Reshaping a minibinder against a BadM/Rrf2 family regulator

The starting design is a 92-residue helical minibinder that lays its first helix across a largely helical face of its target, a BadM/Rrf2 family transcriptional regulator from Bacteroidota. All structures and binding effects described here are inferred by computation, not observed.

Target: MLSRKAKYAIKALLYIYDHHDQVPISVKEISEAKKIPYKFLESIMNILKQNRIIKSHRGPKGGYSFVMDPKDITVVTIVRMMDGPIALTTCTSENFYEKCEECIDEDTCRVRKIFLDLRAQMIPVLERSIIEL

Starting design: SSSSLKQQMIQEMEDFLEDFKELIRQNNDDDDDDDDDDFVRAFQAALDAARAGDAAAFRQALSQNDDDDGAADFFRQINGDGALEVFLALLS

Predicted starting complex, target first:
């Protein structure tokens, strides 16, 4: 569910938040402090910049700072940005599909309902701000 | 076991490279695409050498962009200090 890209993105944003007195923060500093391979982090920061989460600062003391208020940055926003739409796995076995086809009402499929219940429990956690972690 | 650790590291390299390829595809092409391609090429060569158990080829692949932001950086960051030397010993 939570990809390497999303984990690294959240770690990077939290580092900048925790060191807001020292902004702008360089990719190298985040890479070393959070143990994120530099090339991977560089690409993540570009995506975050393109999506107006952060902005870059040029020059020898350059780096990144927030554009968006960190309190408004949710886990689900970062996950969608890195991985695309949130997809919960439904039943994929032919036996479960056969039962679903015989049951007109999807609510009667026990396996599907378990995944729907899981998704419902996950959404409130994912809608939390990254700074509430 | 050392065999399990080697296979786990190879799997980590595979997963990382696939994630990185997807990540650079998400970015719009700009002036730094050549550096991304060089990284992918060197990392793929290192992965191929690791699968073959060829420590010499592995070292050679990492030297192609073996600085603070090259393929060797993955081992320092992901697996901690000395992880590269441990993995080289596992390939030997």
């Amino acid at each position: 569910m939570l990809s390497r890209k999303a984990k690294y993105a959240i770690k990077a944003l939290l580092y900048i938040y925790d060191h807001h007195d020292q902004v702008p923060i360089s990719v190298k500093e985040i890479s070393e402090a959070k143990k994120i391979p530099y090339k991977f982090l560089e690409s993540i920061m570009n995506i975050l910049k393109q999506n107006r989460i952060i902005k870059s600062h040029r020059g020898p003391k350059g780096g990144y700072s927030f554009v968006m208020d960190p309190k408004d940055i949710t886990v689900v926003t970062i996950v969608r940005m890195m991985d695309g739409p949130i997809a919960l796995t439904t039943c994929t076995s032919e036996n479960f599909y056969e039962k679903c086809e015989e049951c007109i009402d999807e609510d009667t499929c026990r396996v599907r309902k378990i995944f729907l219940d899981l998704r419902a429990q996950m959404i409130p956690v994912l809608e939390r701000s990254i700074i509430e972690l | 076991s050392s065999s399990s650790l080697k296979q786990q590291m190879i799997q980590e390299m595979e997963d990382f490279l696939e994630d990185f390829k997807e990540l650079i595809r998400q970015n719009n092409d700009d002036d730094d695409d050549d550096d991304d391609d060089d990284f992918v090429r060197a990392f793929q060569a290192a992965l191929d050498a690791a699968r073959a158990g060829d420590a010499a080829a592995f070292r050679q692949a990492l030297s192609q962009n073996d600085d603070d932001d090259g393929a060797a950086d993955f081992f320092r960051q992901i697996n901690g200090d000395g992880a590269l030397e441990v993995f080289l010993a596992l390939l030997s």

The binder's first helix sets F16, F20 and L23 against the target's F40, while acidic side chains pair with the target's R4 and K5. The second helix meets the target's K39, and the fourth lies along the target's stretch from S31 to Y38. Each step makes several swaps in the best design so far and is compared with it. Swaps always name binder residues.

What do D69Q, Q77V and I78M do? D69 rests on the target's Y38 and I78 on its P37, while Q77 hydrogen-bonds to its S31 and lies against its K35, I36 and P37. Predicted binding is about the same, and the starting design stays. All the packing survives, but valine cannot bond to S31, which suggests that this bond is dispensable or its loss is offset.

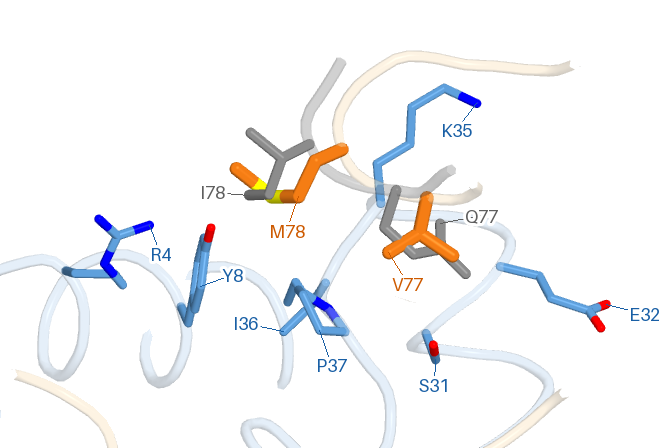
Q77V and I78M near the target's S31, K35, I36 and P37, with old side chains gray, new ones orange and target residues blue. Throughout, dashed lines are the polar contacts of just the one model drawn; the discussion ignores those that don't recur across predictions.

How does the design take E12D, F20V and F39L? E12 forms a salt bridge with the target's R4, F20 lies on its K39 and F40, and the binder's F39 also leans on that lysine. Predicted binding is far weaker, with no reliable placement of the binder. Every swap shortens a contacting side chain, so lost reach and lost aromatic surface are both plausible causes.

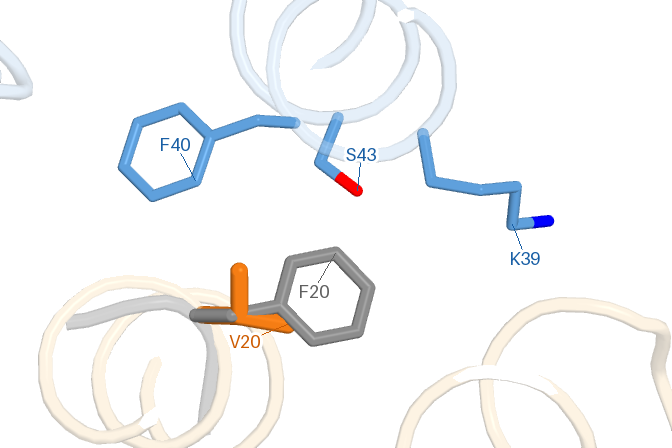
F20V, overlaid on the earlier pose, beside the target's K39, F40 and S43.

What follows from D36N, D69Q and D73Q? D36 pairs with the target's K39 but sits near its like-charged E42; D69 touches its Y38, and D73 hydrogen-bonds to that tyrosine's backbone. Predicted binding is weaker. N36 now hydrogen-bonds to K39, and Q69 stays on Y38. Q73 keeps the backbone bond and reaches the target's P37 and S31, while the binder's Q77 loses S31 and I36. The neighboring glutamines may be competing for one site.

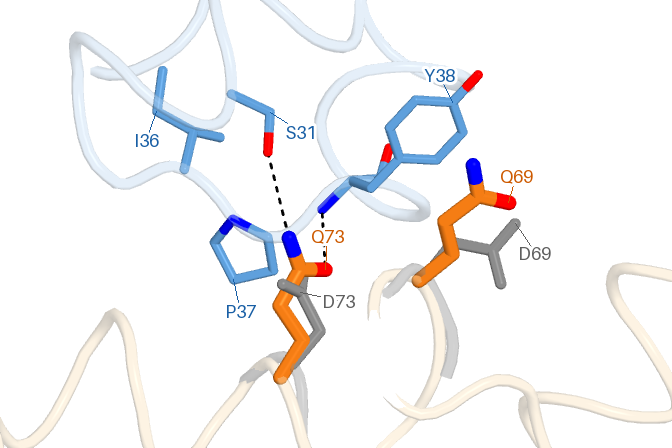
D73Q and D69Q with the target's S31, I36, P37 and Y38.

Next come D19N, L23I and D35G: what is their effect? D19 bridges to the target's R4 and touches its F40, L23 nestles among its K5, F40, S43, I44 and I47, and D35 grazes its K39. The result is much weaker predicted binding and no dependable pose. Asparagine gives up the charge, isoleucine branches closer to the backbone, and glycine can loosen a helix; any could contribute.

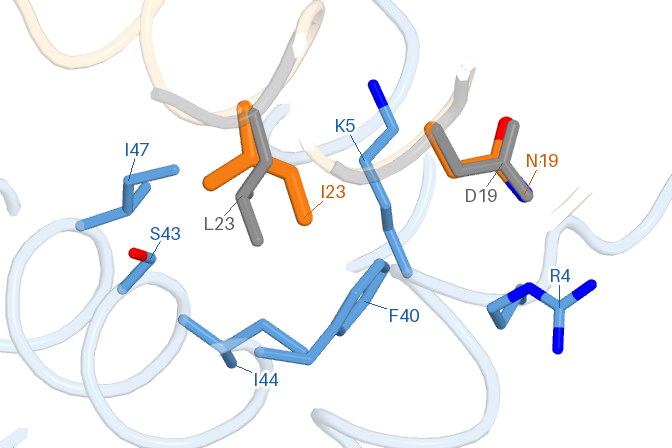
L23I and D19N, overlaid on the earlier pose, near the target's R4, F40, I44 and I47.

What about Q7R, D36N and D69Q? Q7 has no lasting target contact, D36 pairs with the target's K39, and D69 lies on its Y38. Predicted binding is essentially unchanged, so the swaps are not kept. R7 finds no partner, N36 only brushes the target's K39 and S43, Q69 holds Y38, and the binder's N27 slips off the target's I47. Since D36N and D69Q are tolerated here, D73Q becomes the likelier source of the third step's loss.

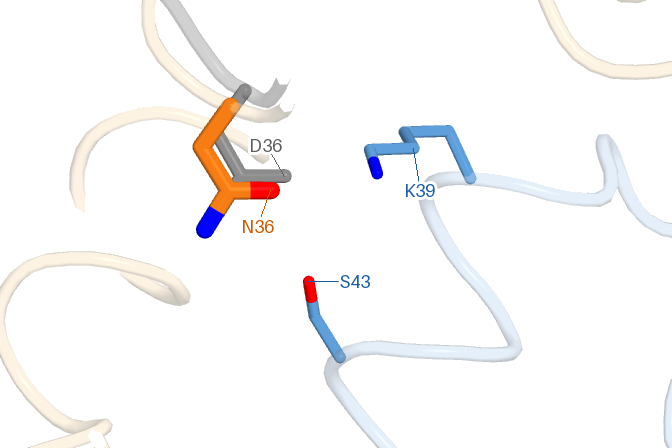
D36N beside the target's K39 and S43.

How do F20L, L23V and N27P fare? F20 and L23 both press on the target's F40, while N27 touches its I47 and hydrogen-bonds to its Q50 and the backbone of S43. Predicted binding weakens sharply, and the pose is uncertain. Smaller side chains probably leave the nonpolar patch underfilled, and proline both removes the bonding amide and tends to disrupt a helix.

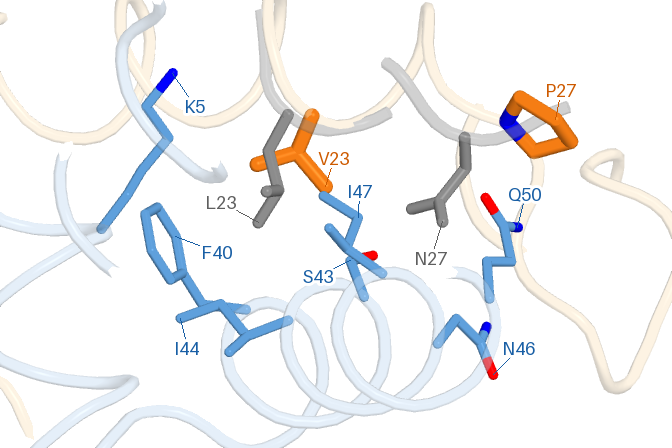
L23V and N27P, overlaid on the earlier pose, near the target's F40, S43, I47 and Q50.

Where do F16A, N27S and F74Y lead? F16 covers the target's R4, P37 and F40, N27 bonds to its S43 and Q50, and F74 skims its P37. They lead to far weaker predicted binding, without a credible pose. Removing the F16 ring is an obvious suspect, though serine's shorter reach or tyrosine's added hydroxyl may also matter.

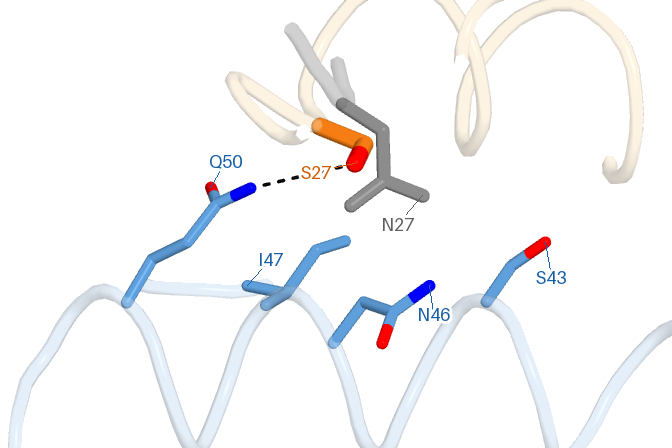
N27S with the target's S43, N46, I47 and Q50.

What happens with L23A, F39W and D73E? L23 sits between the target's F40 and I47, the binder's F39 rests on the target's K39, and D73 bonds to the backbone of its Y38. Predicted binding is much weaker, and no pose can be trusted. Alanine would leave a gap where leucine fits, and tryptophan may crowd its surroundings, but the effects cannot be separated.

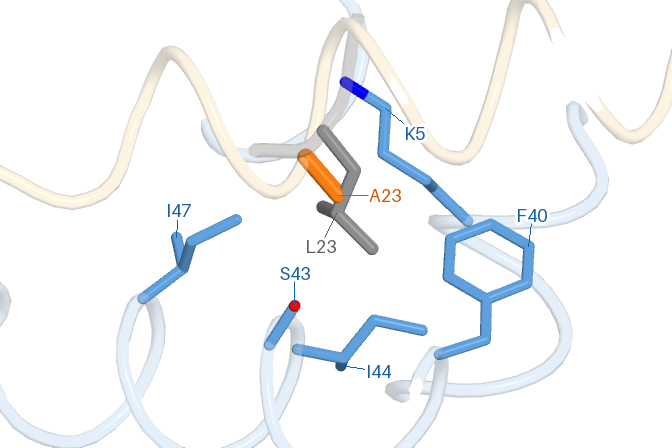
L23A among the target's K5, F40, S43, I44 and I47.

What changes with D32N, D69N and D73Q? The binder's D32 has no regular partner, while D69 and D73 both meet the target's Y38. Predicted binding comes out far weaker. N32 grazes the target's E42, N69 stays on Y38, and Q73 adds packing on P37 and Y38 and again takes S31 from the binder's Q77. The binder's L23 and N27 also lose the target's I47, so gains at one edge may come with a looser first helix.

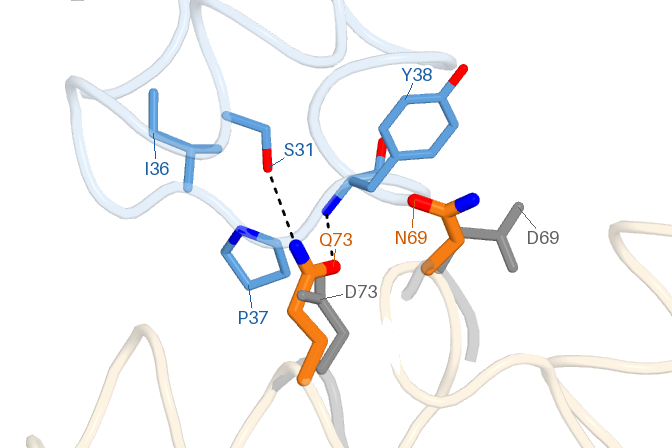
D73Q and D69N near the target's S31, I36, P37 and Y38.

How does the interface respond to E22D, L23W and F39E? E22 forms a salt bridge with the target's K5, L23 fills the patch around its I44, and the binder's F39 lies along the target's K39. Predicted binding becomes much weaker, with no settled placement. Tryptophan may be too bulky, aspartate may fall short of K5, and glutamate replaces a nonpolar ring with a charge.

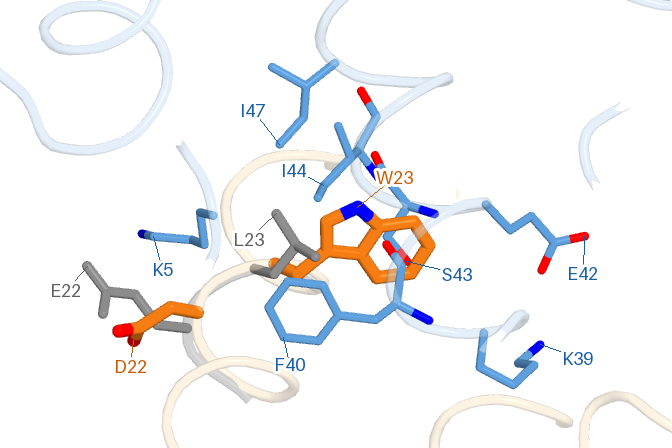
L23W and E22D, overlaid on the earlier pose, near the target's K5, F40, I44 and I47.

What comes of E12Q, Q26E and D32Y? E12 pairs with the target's R4, and D32 has no steady partner. Q26 touches the target's I47 and hydrogen-bonds to its K5 and the backbone of M81 and M82. Predicted binding is far weaker. Q12 and Y32 engage nothing, and E26 only skims K5, M81 and M82. The binder's F74 settles onto the target's P37, K39 and F40, but its D73 and Q77 lose their hydrogen bonds. The missing salt bridge and a charge beside nonpolar residues are both possible costs.

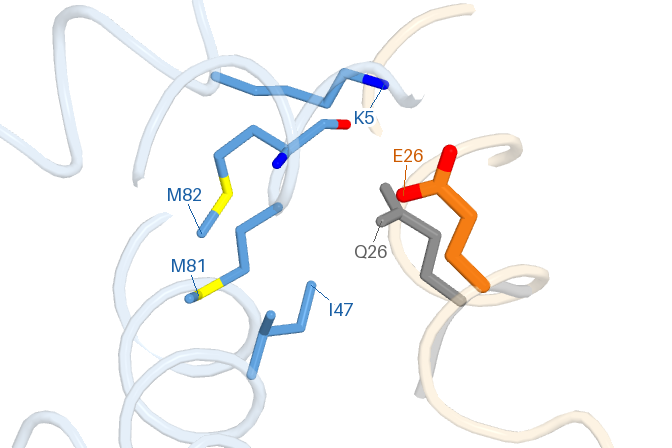
Q26E with the target's K5, I47, M81 and M82.

And E12S, F16L and Q77V? E12 and F16 both meet the target's R4, F16 also covers its P37 and F40, and Q77 spans its S31 to P37. The set gives much weaker predicted binding and no reliable pose. Q77V was tolerated in the first step, so the lost charge or lost ring on the first helix is more likely responsible.

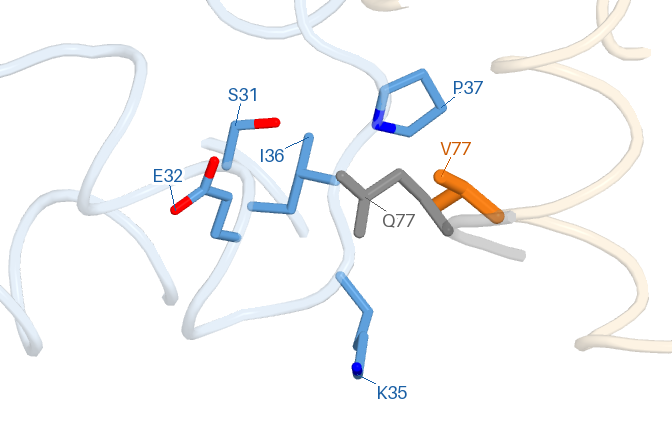
Q77V near the target's S31, E32, K35, I36 and P37.

What is the effect of D15M, D68E and D73Y? D15 brushes the target's R4, D68 brushes its K28 and Y38, and D73 bonds to the Y38 backbone. Predicted binding weakens greatly, leaving the pose in doubt. Tyrosine may be too large at position 73, but such light contacts do not explain the size of the drop.

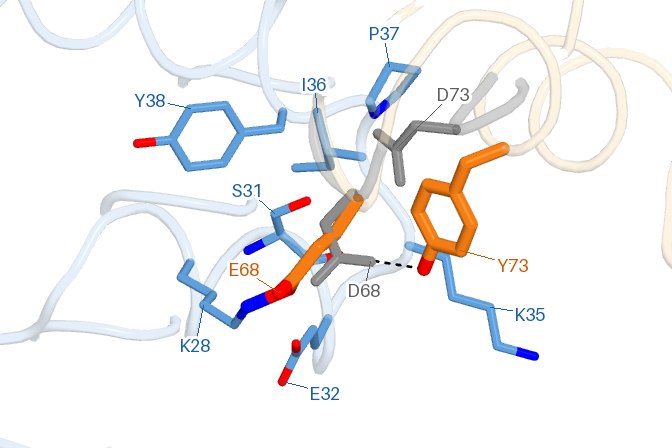
D73Y and D68E near the target's K28, S31, P37 and Y38.

How do D19E, L23I and F74H play out? D19 meets the target's R4 and F40, L23 lies against its F40, I44 and I47, and F74 just reaches its P37. Predicted binding is far weaker, and the binder has no convincing placement. D19E keeps the charge and L23I the size, hinting that exact shape matters, although the more polar histidine could share the blame.

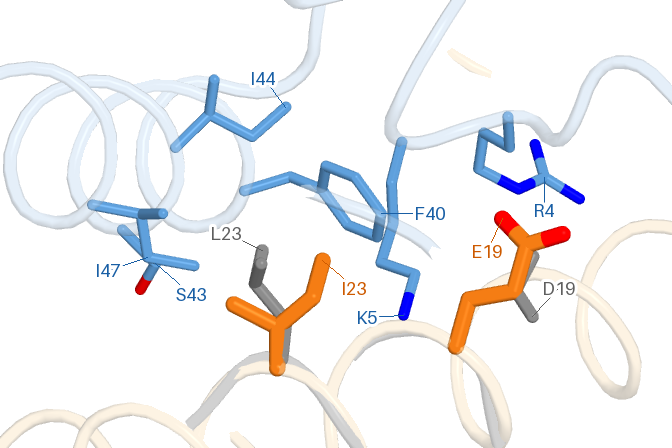
L23I and D19E, overlaid on the earlier pose, near the target's R4, F40, I44 and I47.

What do F16L, D19E and D36L bring? F16 and D19 both lie against the target's R4 and F40, and D36 pairs with its K39. They bring much weaker predicted binding, with no dependable pose. Because D36N loses the same charge harmlessly in the fifth step, disturbed packing around R4 and F40 seems likelier, though leucine at 36 is not cleared.

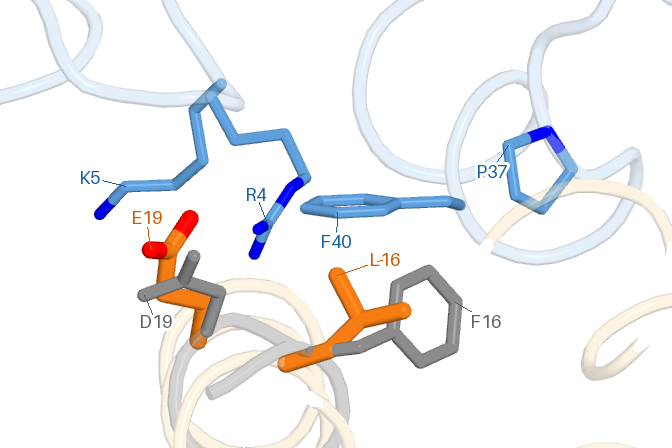
D19E and F16L with the target's R4, K5, P37 and F40.

What results from F39Y, D73P and F74H? The binder's F39 leans on the target's K39, D73 bonds to its Y38 backbone, and F74 grazes its P37. Predicted binding is far weaker. Y39 keeps K39, P73 loses contact, and H74 packs on P37 and takes over the backbone bond. The binder's Q77 leaves the target's K35 and I36, and its I78 leaves P37, as might be expected if proline distorts the fourth helix.

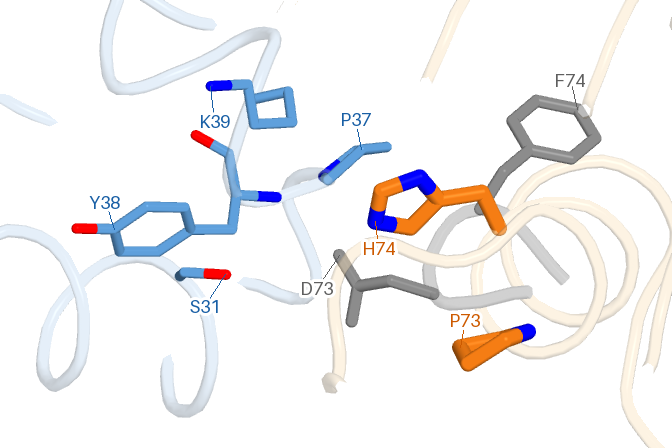
F74H and D73P near the target's S31, P37, Y38 and K39.

How does the design fare with Q26M, D73Q and Q77V? Q26 touches the target's I47 and bonds to its K5, M81 and M82; D73 bonds to its Y38 backbone, and Q77 to its S31. Predicted binding is stronger, and this becomes the best design so far. M26 packs against the target's K5, I47 and M82. Q73 bonds to S31 and the Y38 backbone and rests on Y38, V77 lies on K35 and P37, and the binder's F74 gains P37. Methionine plausibly suits the nonpolar site, and valine, unlike Q77 in the earlier D73Q variants, cannot compete for S31. No swap can be credited alone.

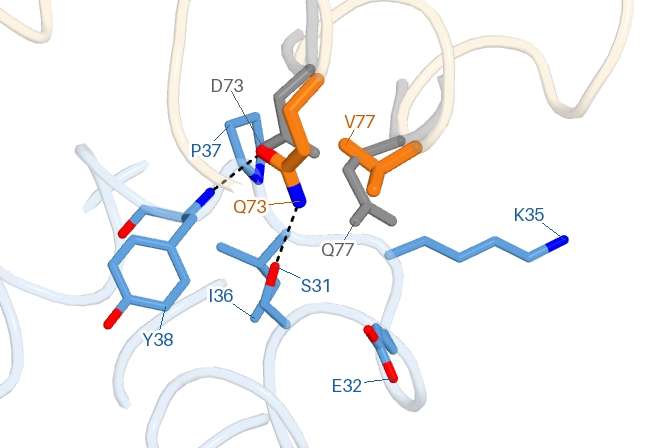
Q77V and D73Q with the target's S31, K35, P37 and Y38.

What do D31E, D69Q and N79F do on this background? The binder's D31 and N79 have no steady target contact, and D69 rests on the target's Y38. Predicted binding is stronger again, so these swaps are carried forward too. E31 and F79 remain out of contact, Q69 keeps Y38, and the binder's R76 gains a salt bridge with the target's E32. The benefit may be indirect, since the swapped residues' own contacts do not explain it.

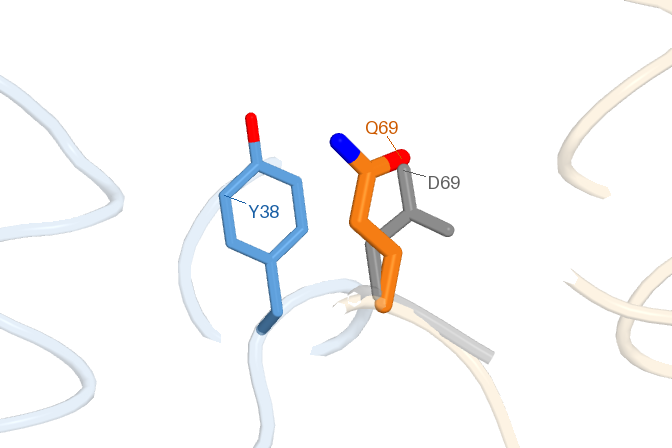
D69Q beside the target's Y38.

What happens with D36N, L62A and I78M? D36 pairs with the target's K39 near its E42, L62 makes no regular target contact, and I78 touches its P37. Predicted binding holds about level, and the best design so far stands. N36 hydrogen-bonds to K39, A62 finds no partner, M78 keeps P37, and packing on the target's R4 passes from the binder's F16 to D19. Losing the salt bridge may be balanced by relieving repulsion from E42.

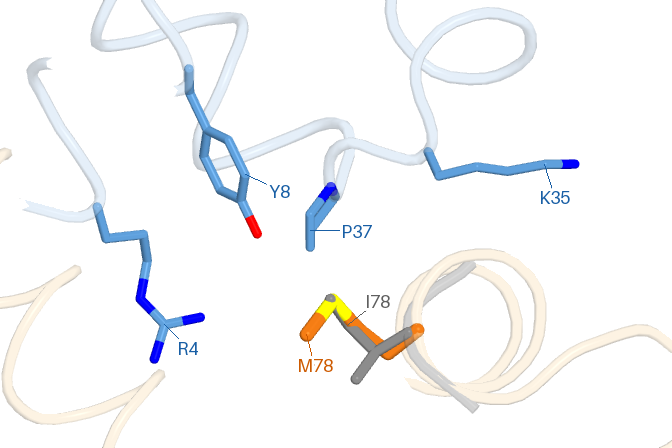
I78M near the target's R4, Y8, K35 and P37.

The best design overall carries Q26M, D31E, D69Q, D73Q, Q77V and N79F. Its predicted binding is stronger than the starting design's, and its interface is modelled with confidence.

Final design: SSSSLKQQMIQEMEDFLEDFKELIRMNNDDEDDDDDDDFVRAFQAALDAARAGDAAAFRQALSQNDDDQGAAQFFRVIFGDGALEVFLALLS

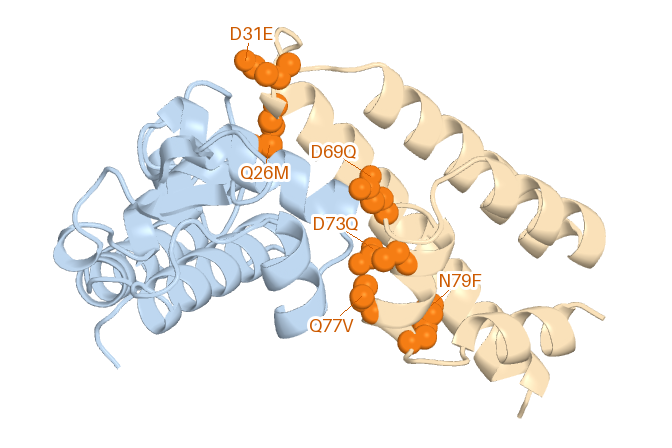
The whole final complex, with the target pale blue, the binder pale orange and side chains that differ from the start as orange spheres.

For this target, the predictions favor a first helix with aromatic rings at 16 and 20 and leucine at 23, covering the target's F40 and its neighbors. Around them, the binder's E12, D19 and E22 pair with the target's R4 and K5, methionine at 26 lies against its I47 and M82, and N27 bonds to its S43 and Q50. On the second helix, the binder's F39 rests on the target's K39, while position 36 accepts aspartate or asparagine.

At the other edge, the predictions favor glutamine at 73 together with valine at 77, meeting the target's S31, K35, P37 and Y38. Nonpolar residues at 74 and 78 cover P37, and arginine at 76 reaches the target's E32. They disfavor resizing or reshaping the first helix's contact residues, neutralizing its acids, placing a negative charge at 26, pairing glutamines at 73 and 77, and putting proline in contacting helices. Because every swap came with others, these preferences are inferences from combinations.